The target is a bacterial ribosomal protein S6 modification protein.

Target sequence: MHLTAQKRLSQIGWYEWVSLPQLGLPAILAKIDTGAKTSALHAYRIETVEKKGATFVSFSLHPERHSIKSVDCEAELFDRRVVMDSGGHVEERYVIKTLLVLGEQTWPIEVTLTNRDTMSFRMLLGRTALRNRFIINPAKQCLMGKNKKKRQS

Starting binder sequence: MELISVQFFPFHDDDDDDYYFFFYLKFRDDDGENIYFVIRFSESDPNRAILDIFTDNDDFDYFTLTFDDEEKEELLRFLLRLLER

Computed backbone of the complex, before any changes:
Amino acid sequence: MHLTAQKRLSQIGWYEWVSLPQLGLPAILAKIDTGAKTSALHAYRIETVEKKGATFVSFSLHPERHSIKSVDCEAELFDRRVVMDSGGHVEERYVIKTLLVLGEQTWPIEVTLTNRDTMSFRMLLGRTALRNRFIINPAKQCLMGKNKKKRQS
Amino acid sequence: MELISVQFFPFHDDDDDDYYFFFYLKFRDDDGENIYFVIRFSESDPNRAILDIFTDNDDFDYFTLTFDDEEKEELLRFLLRLLER
Repeated sequence: MHLTAQKRLSQIGWYEWVSLPQLGLPAILAKIDTGAKTSALHAYRIETVEKKGATFVSFSLHPERHSIKSVDCEAELFDRRVVMDSGGHVEERYVIKTLLVLGEQTWPIEVTLTNRDTMSFRMLLGRTALRNRFIINPAKQCLMGKNKKKRQS
Repeated sequence: MELISVQFFPFHDDDDDDYYFFFYLKFRDDDGENIYFVIRFSESDPNRAILDIFTDNDDFDYFTLTFDDEEKEELLRFLLRLLER
């Protein structure tokens, strides 16, 4: 068995297709948002559930904008975090920690859950998710490009 | 180094025609620091897996594992034993 070290600073565009395998989400279009510290996922029906001494967050989302397809998700609550939006409004959001697949790399990220239906992308990737893993090319998109649906159509 | 947890999850993307699965391992060293391993296997590339190694302190690296069928079977047998504990 042979190990080959991989080059970590691959180039990504300003948005990329990603997977969230522990949430059962094989393809979500994520915007790279270097102005945000913490990643965000647009979700609805966000509720807590107690299971065997741990708090879980139950939520639903539409993986594709303008689609009625909905996915129900559950993840252990990692944190409750106070965030401020661009208008200066403060809110508390649930945070989950879940594996992200982008390109050939898989690692856990912290993701806030928000029910604000004004996001153009279902997911935003913040600085803590991307730190030291990629170089961002703002003139390109989908450089890790794995959306097989577009190739089939 | 002490094994703390093992998770296994399959993942099938109906749109990609690819089937892959993950082993997600958490270990703790004698100093109480956590070290994590994620191993991703896929059907589309059966002699290759990706190994991600990271800590809680953002130390990370990742590697391509390449193997023949015997090496793969040995690795999977080892990982499945960890899962059964």

Nothing here is measured: all structures and effects on binding are computed predictions.

The first mutant changes binder Asp15 to Glu, in a loop, and Asp61 to Trp, in strand 5. As a result, predicted affinity increases. Glu15 grazes target Ala27 and Lys149, where Asp15 had no stable contact, while Trp61 gives up a faint contact with target Arg8. Binder Phe22 also leaves target Thr106. These contacts do not explain the gain. The mutant becomes the running best.

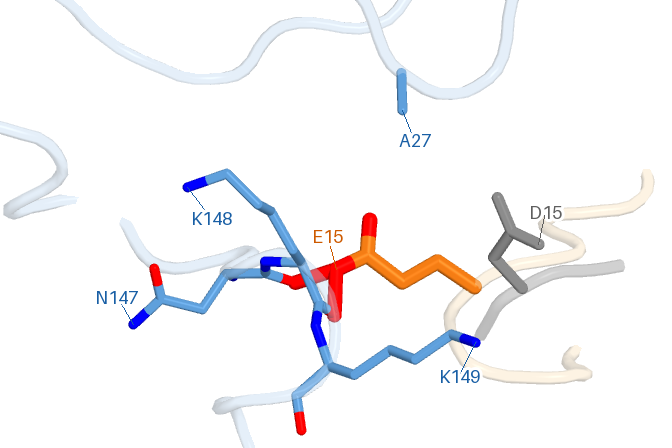
Binder Asp15 to Glu near target Ala27 and Lys149, with the old side chain gray, the new one orange and target residues blue. These views use one predicted model apiece and draw its polar contacts as dashes; the description keeps to bonds found in a majority of the models.

With binder Phe63 to Trp in strand 5 and Glu71 to Leu in helix 1, modelled affinity comes out far behind the running best. Trp63 keeps target Thr4 and Ala5 but loses Leu3. Leu71 abandons target Met1, and its side chain cannot supply the backbone hydrogen bond that Glu71 accepted there. Both substitutions may loosen the hold on the target's N-terminus, and neither is kept.

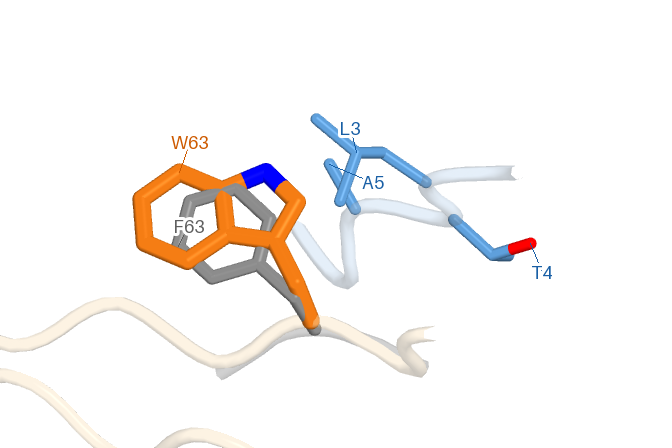
Binder Phe63 to Trp beside target Leu3, Thr4 and Ala5.

After binder Asp13 to Phe, in strand 1, expected affinity is sharply reduced. Asp13 rests against target Pro26 and forms a salt bridge with Lys146, whereas the mutant cannot be placed reliably on the target. A bulky, uncharged ring probably suits this basic neighborhood poorly. Asp13 stays.

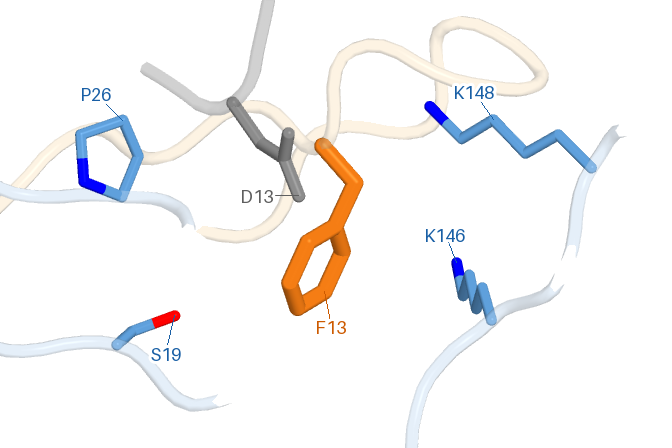
Binder Asp13 to Phe near target Pro26 and Lys146.

The next mutant combines binder Tyr24 to Met in strand 2, Phe63 to Leu and Glu71 to Asp. Predicted affinity decreases steeply. The original residues meet target Leu99, Leu3 through Ala5, and Met1, respectively. Removing the rings and shortening the acid could weaken each site, but with no dependable model of the complex the cause remains open. The running best stands.

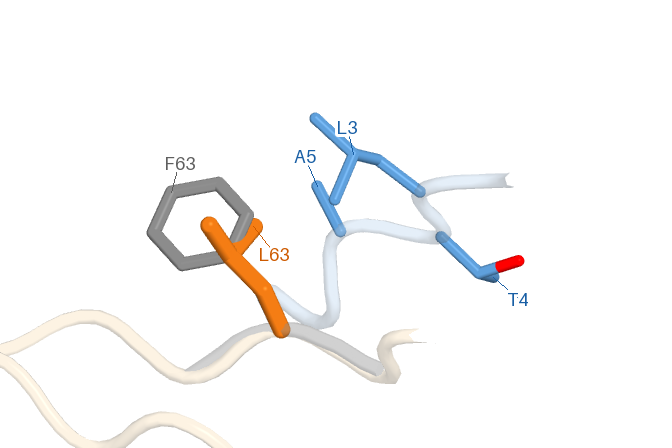
Binder Phe63 to Leu alongside target Leu3, Thr4 and Ala5.

Set against the running best, the mutant with binder Phe11 to Asp in strand 1 and Thr64 to His in strand 5 falls far behind in computed affinity. Its binding mode is uncertain. Phe11 covers target Ser19, Pro21, Gly24, Leu25 and Pro26, a largely nonpolar patch where burying a charge would probably be costly. Thr64 pairs backbone to backbone with target Thr4, and His may disturb that pairing. Both substitutions are dropped.

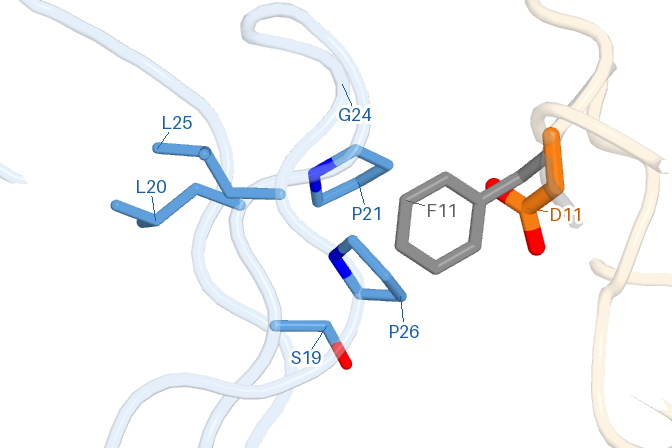
Binder Phe11 to Asp near target Pro21, Leu25 and Pro26, with the mutant overlaid on the earlier design's pose.

Following binder Arg40 to Asn in strand 3 and Thr64 to Tyr, predicted affinity is greatly reduced. No credible arrangement of the complex emerges. Arg40 only brushes target Val101, Gly103 and Glu104, though its charge may complement the glutamate. Tyr64 replaces a small, strand-favoring residue opposite target Thr4 with a ring, as His did, but neither ring is tested alone. The mutant is set aside.

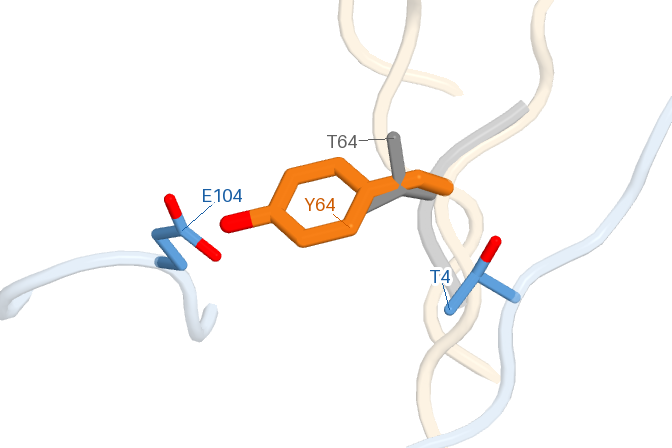
Binder Thr64 to Tyr near target Thr4 and Glu104, superimposed on the earlier design's pose.

As a result of binder Phe60 to Tyr and Tyr62 to Val, both in strand 5, modelled affinity drops markedly. Tyr60 still lies against target Asn132 and Arg133 and adds a hydrogen bond to the Asn132 backbone. Val62 preserves backbone pairing with target Gln6 and contact with Gln105, but no longer reaches Glu104. Binder Phe63 loses target Thr4, although binder Phe22 and Arg40 gain contacts. These mixed shifts do not readily account for so large a loss. Neither substitution is retained.

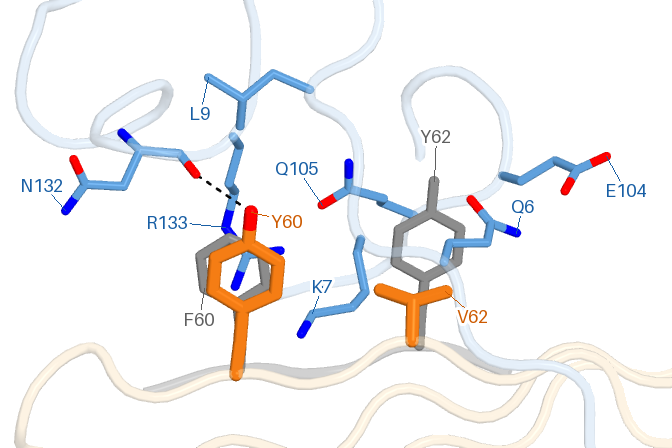
Binder Phe60 to Tyr and Tyr62 to Val among target Gln6, Glu104, Gln105, Asn132 and Arg133.

The mutant carrying binder His12 to Val in strand 1, Leu65 to Gln in strand 5 and Glu71 to Trp comes out behind the running best in expected affinity. Position 12 stays at the fringe of target Pro26. Polar Gln65 only skims target Leu3, which Leu65 pressed against, and Trp71 lets go of target Met1. Binder Thr66 also loses its backbone pairing with target His2, and binder Phe67 its contact with Met1. This end of the interface appears to peel away, and the running best is unchanged.

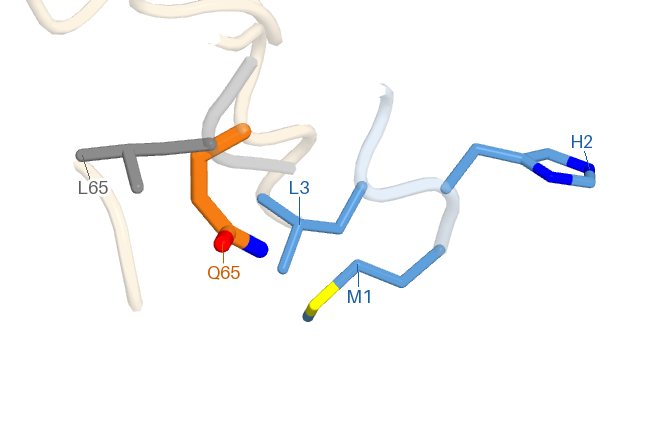
Binder Leu65 to Gln beside target Met1, His2 and Leu3.

After binder Phe11 to Trp, Asp16 to Tyr in a loop and Arg40 to Glu, computed affinity is much reduced. The mutant has no well-defined position on the target, so explanations are tentative. Trp11 may be too large for the patch around target Pro21, Tyr16 removes an acid near target Lys146, and Glu40 brings a like charge toward target Glu104. None is carried forward.

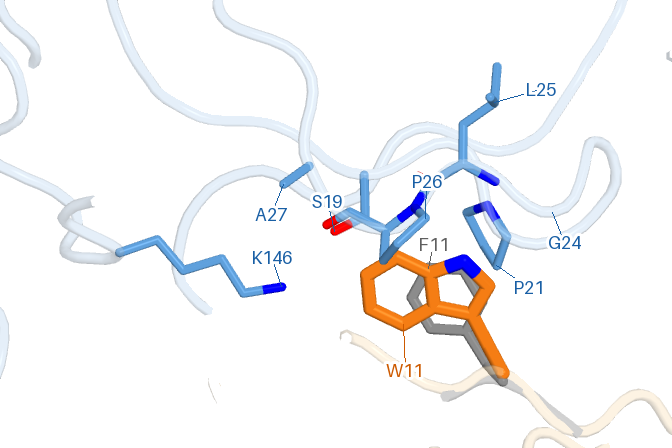
Binder Phe11 to Trp near target Pro21, Leu25 and Pro26, shown on the earlier design's pose.

As a result of binder Asp52 to Thr alone, in strand 4, predicted affinity falls steeply. Asp52 sits against target Gln105 and Thr106 and hydrogen bonds to the Thr106 backbone. The mutant yields no trustworthy complex. Thr is also polar, but it branches closer to the main chain and may lack the reach for that bond. Asp52 remains.

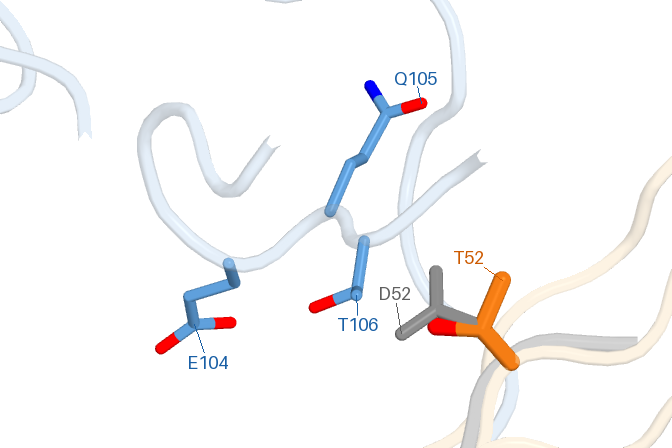
Binder Asp52 to Thr facing target Glu104, Gln105 and Thr106.

The modelled affinity of the binder Phe11 to Leu mutant comes out ahead of the running best. Leu11 gives up target Ser19 but keeps Pro21, Gly24, Leu25 and Pro26, and binder Arg40 gains a hydrogen bond to the target Gly103 backbone. A compact hydrophobic side chain seems to fit this patch better, consistent with the losses in the mutants containing Asp11 or Trp11. This is the new running best.

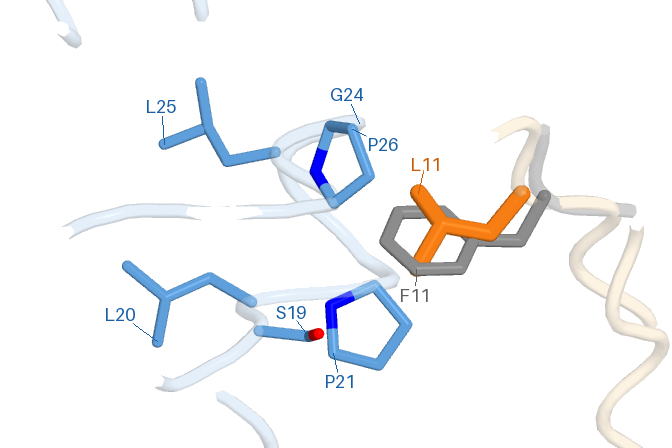
Binder Phe11 to Leu against target Ser19, Pro21, Gly24, Leu25 and Pro26.

With binder Asp52 to Asn and Tyr62 to Ile, expected affinity is improved. Asn52 keeps the hydrogen bond to the target Thr106 backbone and adds one to that of Glu104. Unlike Thr, Asn preserves the shape of Asp, and it offers a donor while removing a charge near the target glutamate. Ile62 retains target Gln6 and Gln105 and loses Glu104, just as Val62 did, so that lost contact is unlikely to explain the earlier drop. The gain belongs to the pair, and both are carried forward.

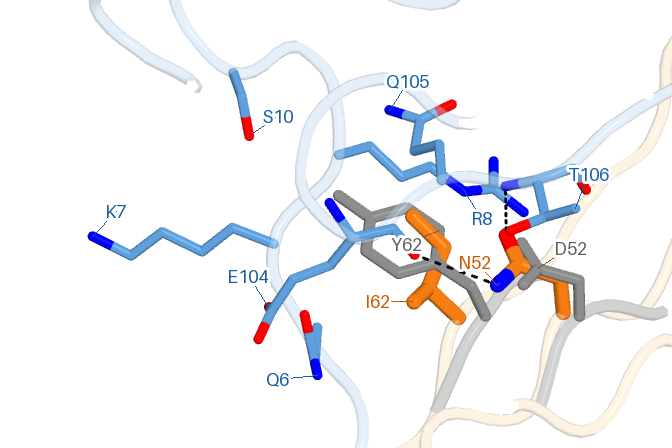
Binder Asp52 to Asn and Tyr62 to Ile with target Gln6, Glu104, Gln105 and Thr106.

When binder Phe60 to Tyr is made on its own, predicted affinity holds. Tyr60 keeps target Asn132 and Arg133, trading contact and a backbone hydrogen bond with Arg8 for a bond to the Asn132 backbone. The exchange appears even, which suggests that the earlier double mutant suffered from Val62 or from the combination, although the background now differs. Phe60 is retained.

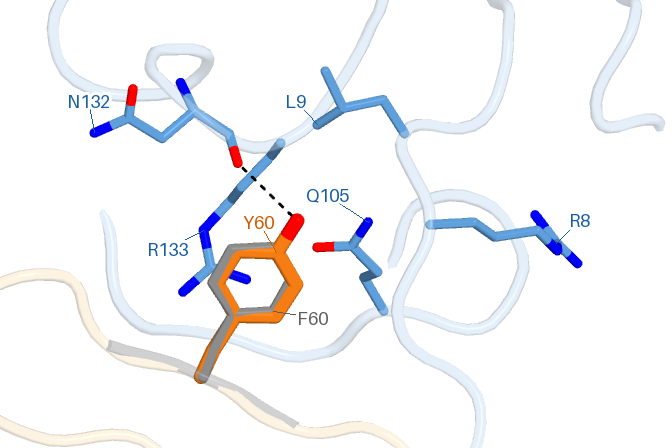
Binder Phe60 to Tyr near target Arg8, Asn132 and Arg133.

With binder His12 to Met and Val38 to Thr in strand 3, computed affinity comes out behind the running best. Met12 loses a marginal contact with target Pro26. Thr38 keeps target Thr106 but not Leu99, plausibly because a hydroxyl suits leucine less well than a methyl. Binder Phe22 picks up both residues, yet binder Leu11 slips off target Pro21 and Gly24, and the salt bridge from binder Asp13 to target Lys146 breaks. The mutant is discarded.

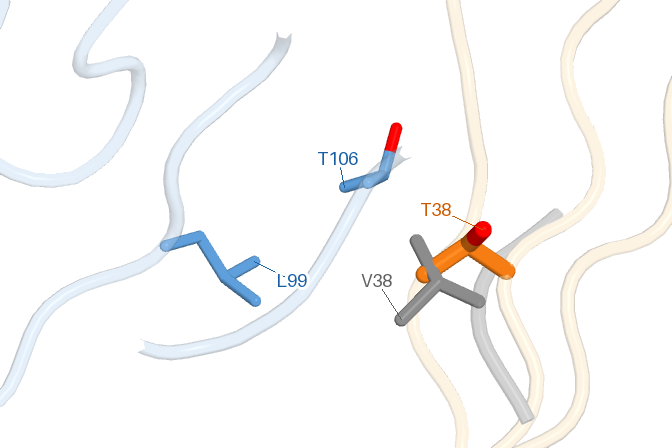
Binder Val38 to Thr next to target Leu99 and Thr106.

After binder Phe60 to His, predicted affinity is essentially unchanged. His60 lies against target Arg8, Gln105 and Trp107 and hydrogen bonds to Arg133, while losing Asn132 and the backbone bond to Arg8. This rather polar site seems to accept different rings about equally. The running best keeps Phe60.

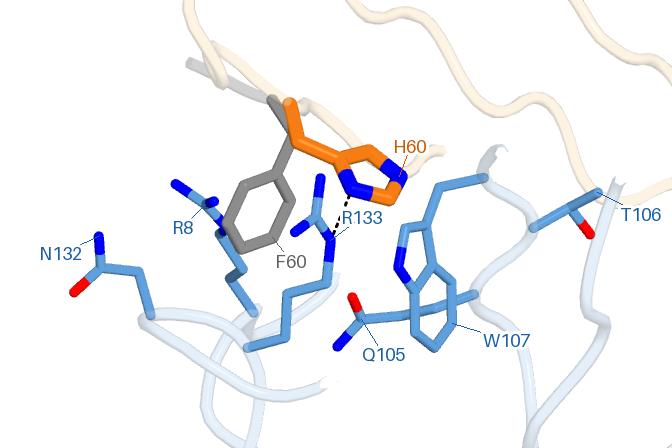
Binder Phe60 to His among target Arg8, Gln105, Trp107 and Arg133.

As a result of binder Phe9 to Tyr in strand 1, His12 to Tyr and Leu65 to Ile, modelled affinity increases. Tyr9 exchanges target Leu99 for Pro21 and adds a hydrogen bond to its existing contact with Gln22, as a hydroxyl-bearing ring can. Tyr12, like His12, only grazes target Pro26. Ile65 keeps a hydrophobic side chain on target Leu3 and also reaches Met1. Binder Phe22 regains target Thr106, while binder Asp13 loses its salt bridge to target Lys146. No substitution is isolated, and all three are kept.

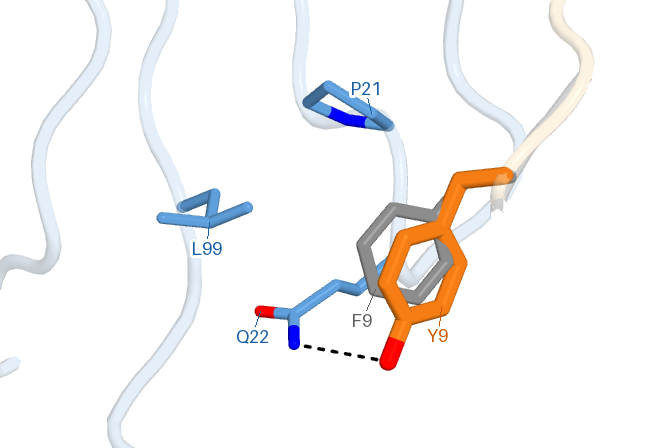
Binder Phe9 to Tyr beside target Pro21, Gln22 and Leu99.

This mutant is the overall best, with a confidently modelled interface and a predicted affinity far above that of the starting design. It carries Tyr9, Leu11, Tyr12, Glu15, Asn52, Trp61, Ile62 and Ile65.

Final binder sequence: MELISVQFYPLYDDEDDDYYFFFYLKFRDDDGENIYFVIRFSESDPNRAILNIFTDNDDFWIFTITFDDEEKEELLRFLLRLLER

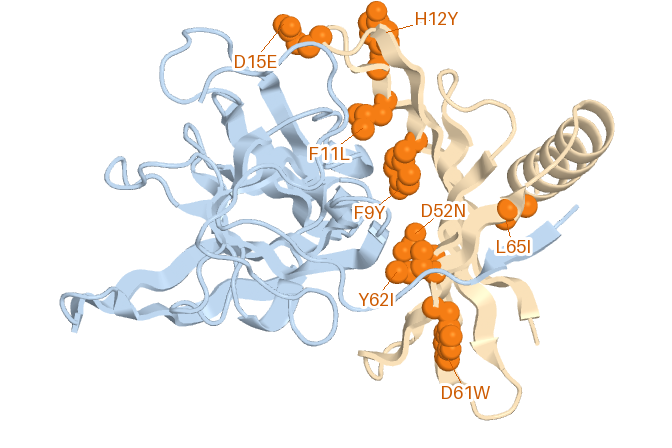
The whole final complex, with the target pale blue, the binder pale orange and side chains that differ from the start as orange spheres.

The predictions favor a binder that pairs with the target's N-terminal strand, with binder Ile62, Thr64 and Thr66 bonding through their backbones to target Gln6, Thr4 and His2. Hydrophobic side chains at binder positions 63, 65 and 67 cover target Met1, Leu3 and Ala5, and binder Glu71 holds the Met1 backbone. Across the binder's sheet, the favored residues are a compact Leu11 on target Pro21 through Pro26, Tyr9 at target Gln22, and Phe22, Tyr24 and Val38 over the surface around target Leu99, Val101 and Thr106.

Polar contacts complete the modelled interface. Binder Asn52 bonds to the backbone of target Glu104 and Thr106, and binder Arg40 to that of Gly103. Binder Asp13, Arg48 and Asp58 form salt bridges with target Arg151, Glu104 and Arg131, respectively. Binder position 60 accepts Phe, Tyr or His.

The clearest substitutions to avoid are binder Asp13 to Phe and Asp52 to Thr, each predicted to be very costly alone. On weaker evidence from combined mutants, the predictions also disfavor charge or extra bulk at binder position 11, polar residues at 38 and 65, Val at 62, rings at 64, and replacement of Arg40, Phe63 or Glu71.